The binder covered a largely hydrophobic surface on ribosomal protein L11 methyltransferase from Bacillales, made up of an exposed β-strand edge, the face of the sheet beside it and the adjoining loops. No experiments were used, so all structures and binding effects described here are computational predictions.

Target sequence: MLDGVFERVDVIVANILAEVILLFPEDVYNTLKPGGLFIASGIIAEKAETVREAIRAAGLTVLTTEVQGDWVAVIAKRGEN

Starting binder: QRARYARVRVYVQLPEGARGVDIPFFTDDGSENFDFDSFEEAYARNGPVGPLATLRFALRIAARALRAR

The two are predicted to dock like this:
């Protein structure tokens, strides 16, 4: 029986090291509301595909990857259903 | 019931480790309603300029998406 209070958010922005993002993608999914967005920023281009793969494995849909100089931001969405 | 209001969870990398905070986002007139001052003060003093710029970039993406809802 669960007795805790469940609280979810509309958007998560993570401007942290890619290695740290990779440690908690399941928590990202569970913290987002259905249809919520996850934006991982401050990622070096070399790590972008690894981060996208981890995001997909957590059940999120990668929408786009934006580039700013040598850095990228990966934008993903939790499904509506 | 009230003006559009979204809860945004922000994680930033600081010298002492990653820090998370929940902030409200109000979709009133498109103004930037994120309170960057606490993050900017800690992060800009200790980090390179690029990481702060990527945070602002990501927050603008979030604001655009929330206004479209």
């Amino acid at each position: 029986m669960l007795d805790g209070v469940f609280e979810r958010v509309d958007v998560i922005v993570a401007n942290i090291l890619a290695e740290v993002i990779l440690l908690f993608p399941e928590d990202v999914y569970n913290t987002l509301k259905p249809g919520g967005l996850f934006i991982a920023s401050g990622i070096i281009a070399e790590k972008a595909e690894t981060v996208r793969e981890a995001i997909r494995a957590a059940g999120l849909t990668v929408l786009t990857t934006e580039v700013q100089g040598d850095w990228v931001a990966v934008i993903a969405k939790r499904g509506e259903n | 019931q009230r003006a559009r209001y979204a809860r945004v969870r922000v994680y930033v990398q600081l010298p002492e480790g990653a820090r998370g905070v929940d902030i409200p986002f109000f979709t009133d007139d498109g103004s930037e309603n994120f309170d960057f001052d606490s993050f900017e003060e800690a992060y800009a003093r200790n980090g390179p300029v690029g990481p702060l710029a990527t945070l602002r970039f990501a927050l603008r993406i979030a604001a655009r998406a929330l206004r479209a809802r």

In the starting design, the binder's first strand paired with the target backbone from Asp10 to Asn15, while its second helix lay across the target's sheet. At each step a script introduced mutations into the parent sequence, meaning the best design up to that point, and the variant was compared with that parent.

The first step changed binder Arg7 to Pro, and the binder was now predicted to bind the target less readily. The arginine had formed a salt bridge with target Glu7, rested against Val9 and made backbone hydrogen bonds with Asp10 and Val11. Proline has neither a charge nor a backbone NH, so it probably compromised both the salt bridge and the strand pairing. The variant could not be placed reliably on the target.

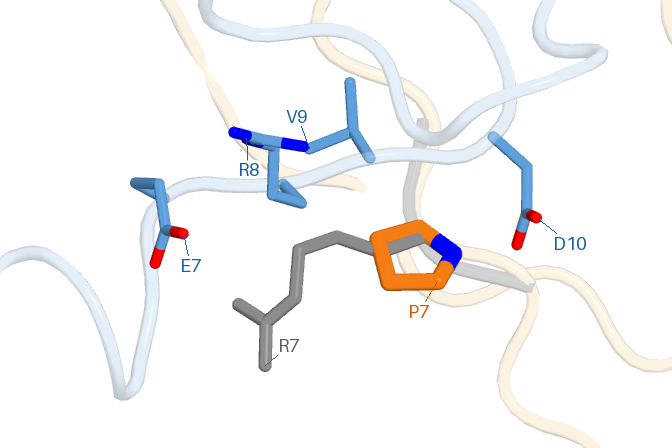
Binder Arg7 to Pro near target Glu7, Arg8, Val9 and Asp10, with the old side chain in gray, the new one in orange and target residues in blue. In every panel, a dashed line is a polar contact in that particular model; the text counts only contacts that most of the models share.

Computationally, the binder carrying Ala62 to Ser and Arg69 to Tyr bound far less favorably than the parent sequence. Ala62, in the second helix, had only grazed target Val11, Val13 and Ile39, and Arg69 had paired with target Asp10. A hydroxyl among greasy side chains or the missing charge could each have been costly, but no dependable pose emerged, and the two effects could not be separated.

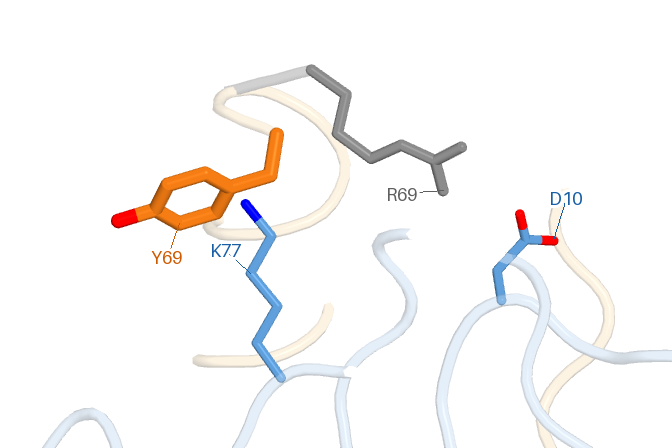
Binder Arg69 to Tyr, overlaid on the parent's pose, with target Asp10 and Lys77.

The predicted consequence of binder Val8 to Asp was greatly weakened binding. This first-strand valine had sat against target Val11, and the variant's position was left uncertain. Aspartate is a poor strand former and is costly to bury beside a hydrocarbon side chain, which likely explains the loss.

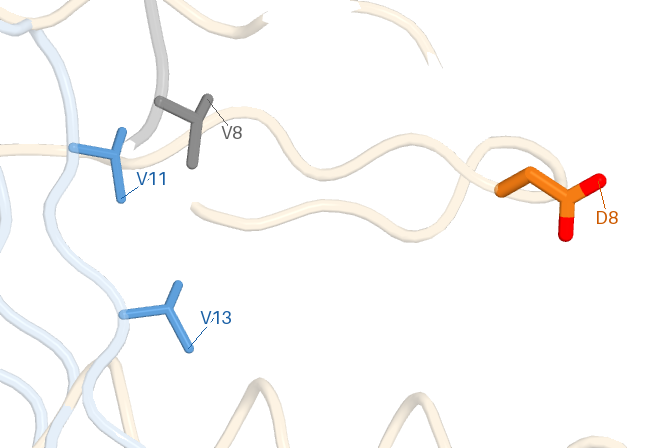
Binder Val8 to Asp, overlaid on the parent's pose, with target Val11 and Val13.

Binder Gly50 to Leu merited a look because it greatly improved predicted binding. The glycine, in the loop before the second helix, had made no lasting contact. Leucine reached target Asn15, Ile16 and Trp71, and binder Val10 also settled against target Val13. A large nonpolar side chain apparently filled space that had gone unused. This variant became the parent sequence.

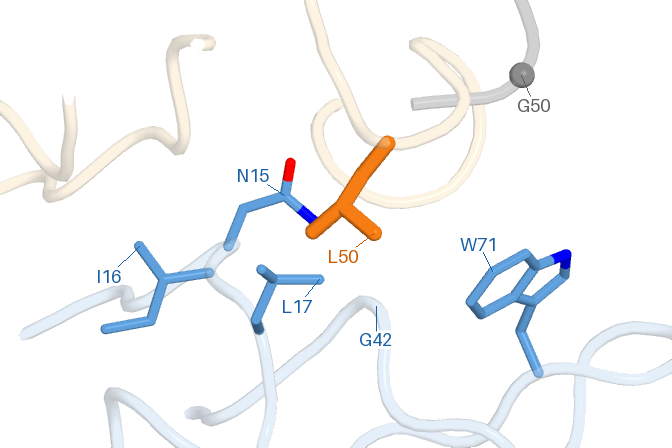
Binder Gly50 to Leu, with the old binder overlaid on the new pose, among target Asn15, Ile16, Leu17, Gly42 and Trp71.

For binder Ala18 to Leu together with Ala62 to Leu, the model expected binding to hold about level. Both alanines had been marginal contacts. Leu18, on the second strand, now met target Ile16 and Phe24, while Leu62 pressed against target Val11, Val13 and Ile39. However, binder Leu59 and Leu66 lost their contacts with those valines, and binder Gln13 lost a hydrogen bond to target Leu17. Gains and losses seemed to cancel, and the parent was kept.

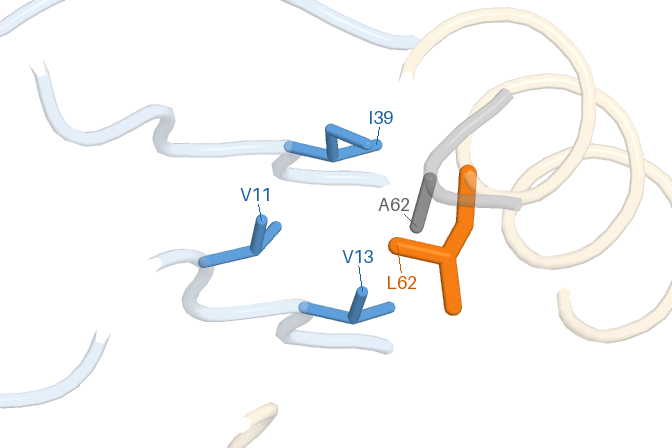
Binder Ala62 to Leu beside target Val11, Val13 and Ile39.

With binder Pro51 changed to Gly, the variant fell far short of the parent sequence in predicted binding. The proline ring had lain against target Trp71. Glycine gave this up for a backbone hydrogen bond to target Asn15, evidently a poor exchange. It may also have loosened the loop that presented binder Leu50.

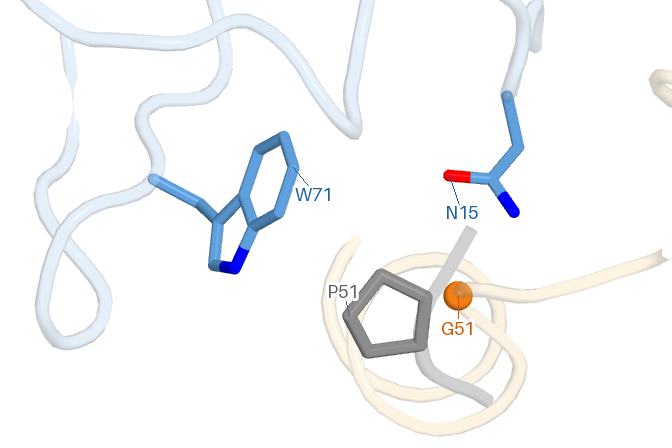
Binder Pro51 to Gly with target Asn15 and Trp71.

Next came binder Phe57 to Leu, after which the binder was predicted to bind much as before. The ring had extended from the second helix across target Glu66, Gln68 and Ala73, whereas leucine kept only Gln68. Binder Leu50 also picked up target Gly42. An aromatic group therefore seemed dispensable here, but the mutation was not carried forward.

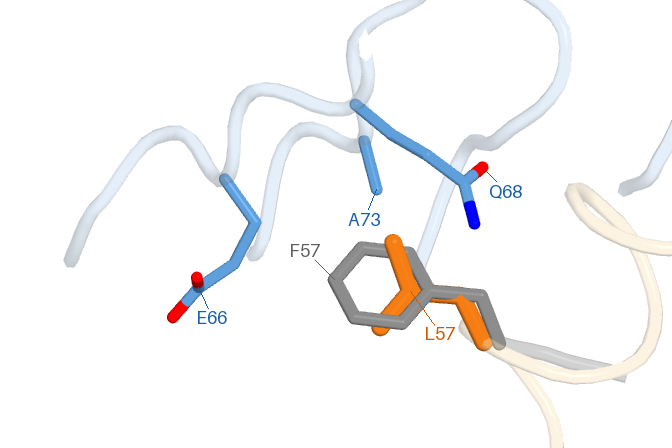
Binder Phe57 to Leu beside target Glu66, Gln68 and Ala73.

In the calculations, the binder carrying Tyr11 to Ile bound comparably to the parent sequence. Its side-chain partners changed from target Ile12 and Ala14 to Ala14 and Ile16, while the backbone hydrogen bonds with target Val13 and Asn15 survived. Both residues suit a β-strand, and preserving the pairing probably mattered more than the side chain's exact shape. Tyrosine stayed.

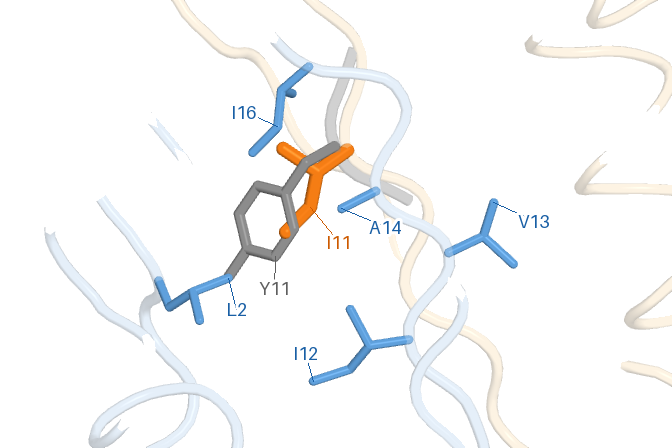
Binder Tyr11 to Ile with target Leu2, Ile12, Val13, Ala14 and Ile16.

Changing binder Ala62 to Pro resulted in much weaker predicted binding. The alanine had lightly touched target Val11, Val13 and Ile39, and the variant had no trustworthy pose. Proline interrupts a helix's hydrogen bonding, so it probably distorted the segment that held binder Leu59, Ile61 and Leu66 against the sheet.

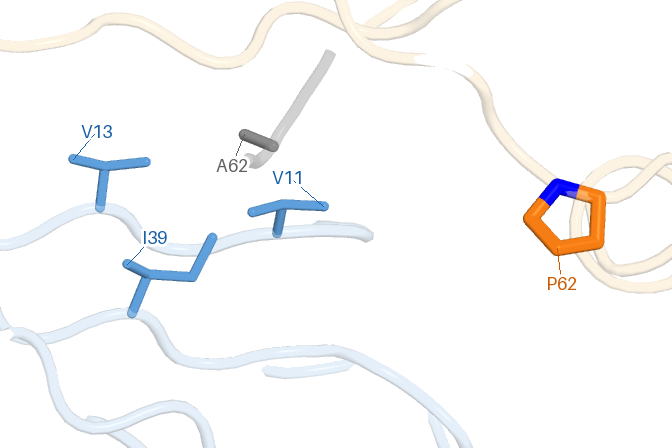
Binder Ala62 to Pro, overlaid on the parent's pose, with target Val11, Val13 and Ile39.

The pairing of binder Arg9 to His with Val49 to Tyr deserved attention because it impaired predicted binding. Histidine kept the arginine's contact with target Val9 and its backbone bonds to Val11 and Val13. In the binder's loop, Tyr49 lay against target Leu17, which valine had scarcely reached. These contacts did not explain the decline, and neither mutation was tested alone.

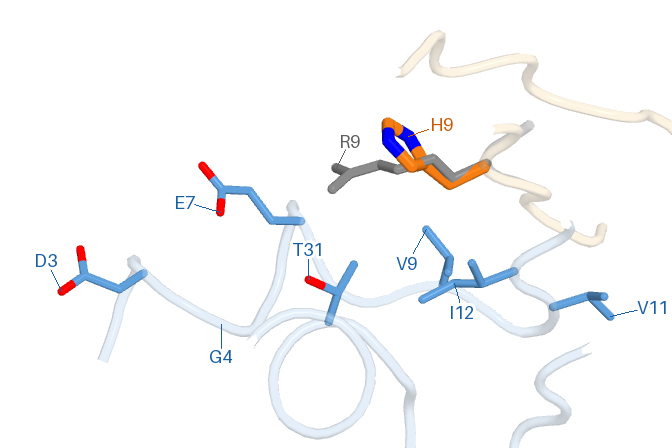
Binder Arg9 to His near target Glu7, Val9, Val11 and Ile12.

For binder Phe39 to Val combined with Asn46 to Ala, the model expected binding to rise. Both positions lay in the first helix, and neither had a stable contact with the target before or after. Any benefit was presumably indirect, perhaps through the binder's own packing or alanine's preference for helices, and it could not be assigned to either mutation. Both joined Leu50 in the parent sequence.

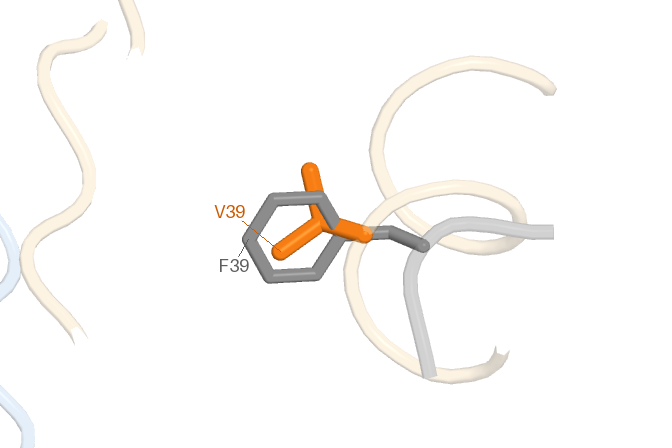
Binder Phe39 to Val, with no target residue close enough to be drawn.

Against this new parent, binder Gln13 to Ile plus Tyr43 to His did far worse in predicted binding. At the end of the first strand, glutamine had touched target Ile16 and Leu17 and hydrogen-bonded to the Leu17 backbone. Isoleucine lost that bond and lay against target Leu2, Ala14, Ile16 and Phe24 instead. Binder position 43, in the first helix, only brushed target Asn15 with either side chain.

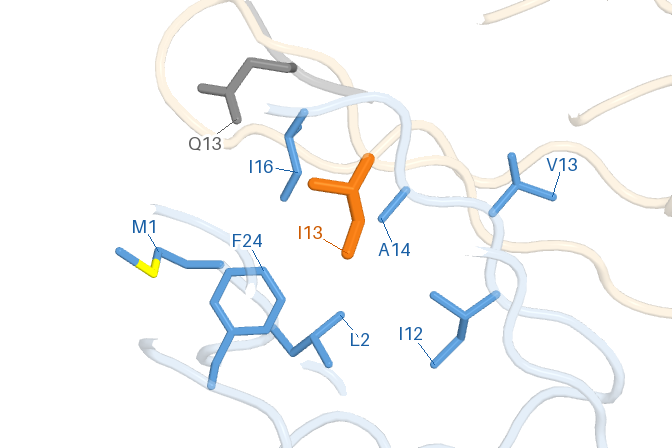
Binder Gln13 to Ile, with the old binder overlaid on the new pose, near target Leu2, Ala14, Ile16 and Phe24.

The following step made Gln13 to Ile alone, and the binder was predicted to bind far less readily, so this mutation sufficed for a large loss. Isoleucine found ample hydrophobic company, including target Met1, Leu2, Ile12 and Phe24, but again lacked the bond to Leu17. The strand pairing also changed: binder Arg9 replaced Arg7 as the backbone partner of target Asp10, and Ile13 bonded with target Val13 as well as Asn15. This suggested that glutamine helped hold the strand in register.

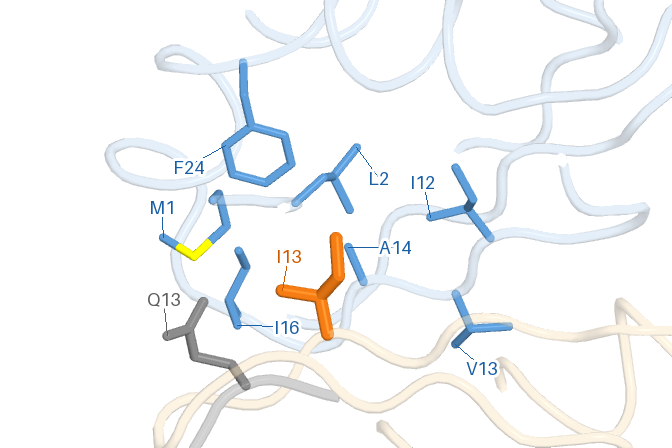
Binder Gln13 to Ile, with the old binder overlaid on the new pose, near target Met1, Leu2, Ile12, Ala14, Ile16 and Phe24.

As modelled, the binder carrying Val10 to Ala and Phe57 to Ile bound much less favorably than the parent sequence. Alanine hardly reached target Val13, which valine had contacted, and isoleucine kept only Gln68 of the ring's three target partners. The pose moved, and binder Ala53 lost its backbone hydrogen bond to target Gln68. Since leucine had been tolerated at position 57, the smaller residue at 10 or isoleucine's poorer fit to a helix could have been responsible.

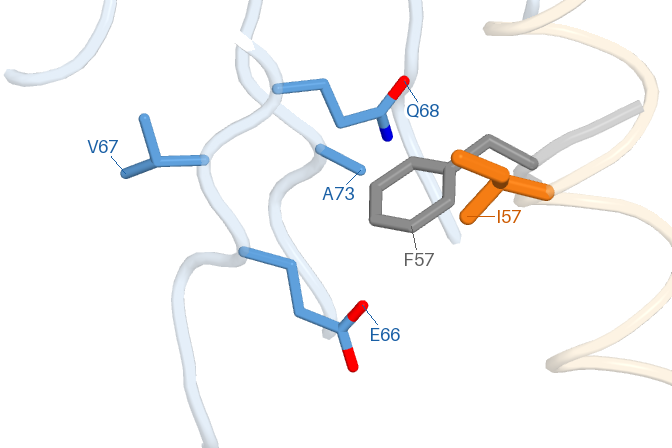
Binder Phe57 to Ile with target Glu66, Val67, Gln68 and Ala73.

The computed effect of binder Ala53 to Ser was essentially preserved binding. This second-helix residue bonded to target Gln68 through its backbone, which serine did equally well. The hydroxyl added no evident contact, and the parent was retained.

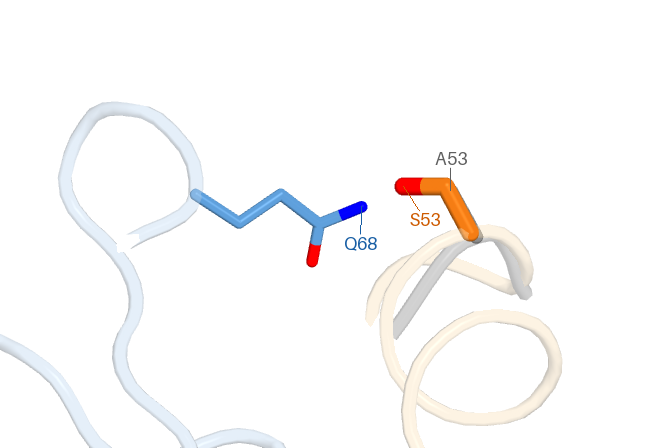
Binder Ala53 to Ser beside target Gln68.

Binder Gln13 to Ile with Ala62 to Leu was worth examining because it severely impaired predicted binding. Ile13 again traded target Leu17 for Ala14 and Phe24, with similar changes in strand pairing, and the pose shifted. Leu62 made firmer contact with target Val11 and Ile39 than alanine had, but did not rescue the variant.

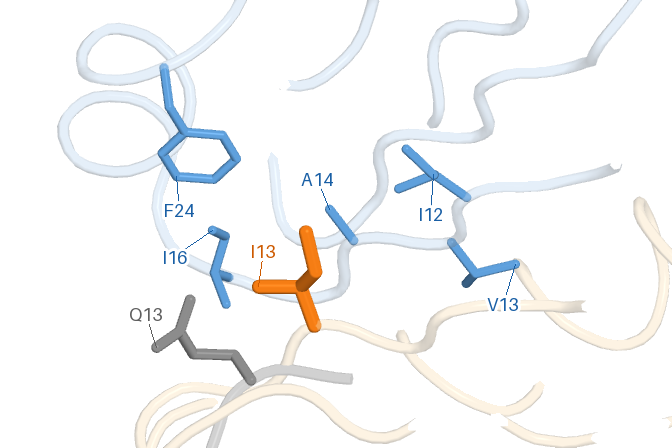
Binder Gln13 to Ile, with the old binder overlaid on the new pose, near target Ala14, Ile16 and Phe24.

For binder Ala62 to Leu alone, the model expected binding to fall. Leucine settled on target Val11 and Val13, but binder Leu59 and Leu66 again lost their hold there, and the bond from binder Ala53 to target Gln68 disappeared. A new salt bridge from binder Arg64 to target Glu66 did not compensate. The extra bulk probably propped the helix away from the sheet. Leu18 may have offset this in the earlier neutral pair, although the parent then was different.

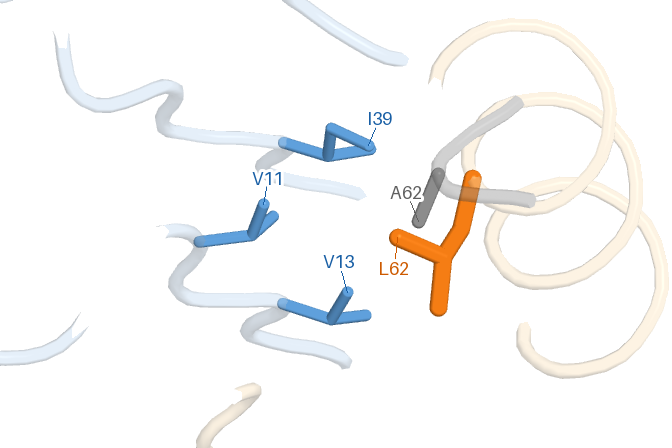
Binder Ala62 to Leu against target Val11, Val13 and Ile39.

The best design overall carried Phe39 to Val, Asn46 to Ala and Gly50 to Leu. It was predicted to bind far better than the starting design, with a confidently modelled interface.

Final binder: QRARYARVRVYVQLPEGARGVDIPFFTDDGSENFDFDSVEEAYARAGPVLPLATLRFALRIAARALRAR

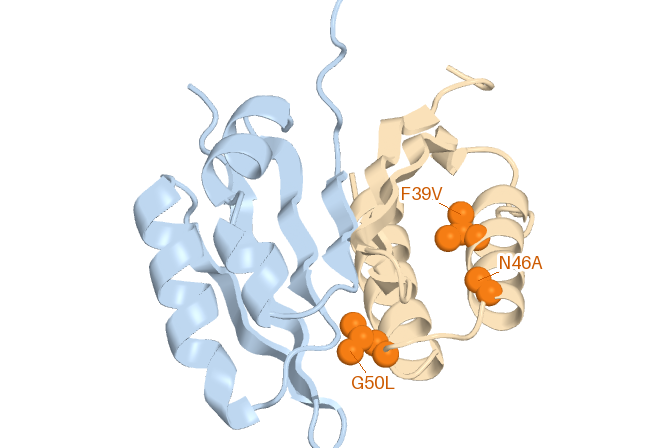
The final complex, with the target in pale blue, the binder in pale orange and side chains that differ from the start as orange spheres.

Taken together, the predictions favored an unbroken binder strand paired with target Asp10 through Asn15. Along it they favored Arg7 by target Glu7, a nonpolar Val8 against target Val11, and Gln13 bonded to the backbone of target Leu17, while binder position 11 accepted tyrosine or isoleucine. Around target Trp71, they favored the bulky hydrophobic Leu50 next to Pro51. The binder's second helix covered the sheet with Leu59, Ile61 and Leu66, accepted phenylalanine or leucine at 57 and alanine or serine at 53, and appeared best served by a small alanine at 62. Binder Val39 and Ala46 were favored as a pair despite making no steady target contact. The changes to avoid in the binder, by these predictions, were proline at 7 or 62, aspartate at 8, glycine at 51, isoleucine at 13, and added bulk at 62 on its own, which gained contacts at its neighbors' expense.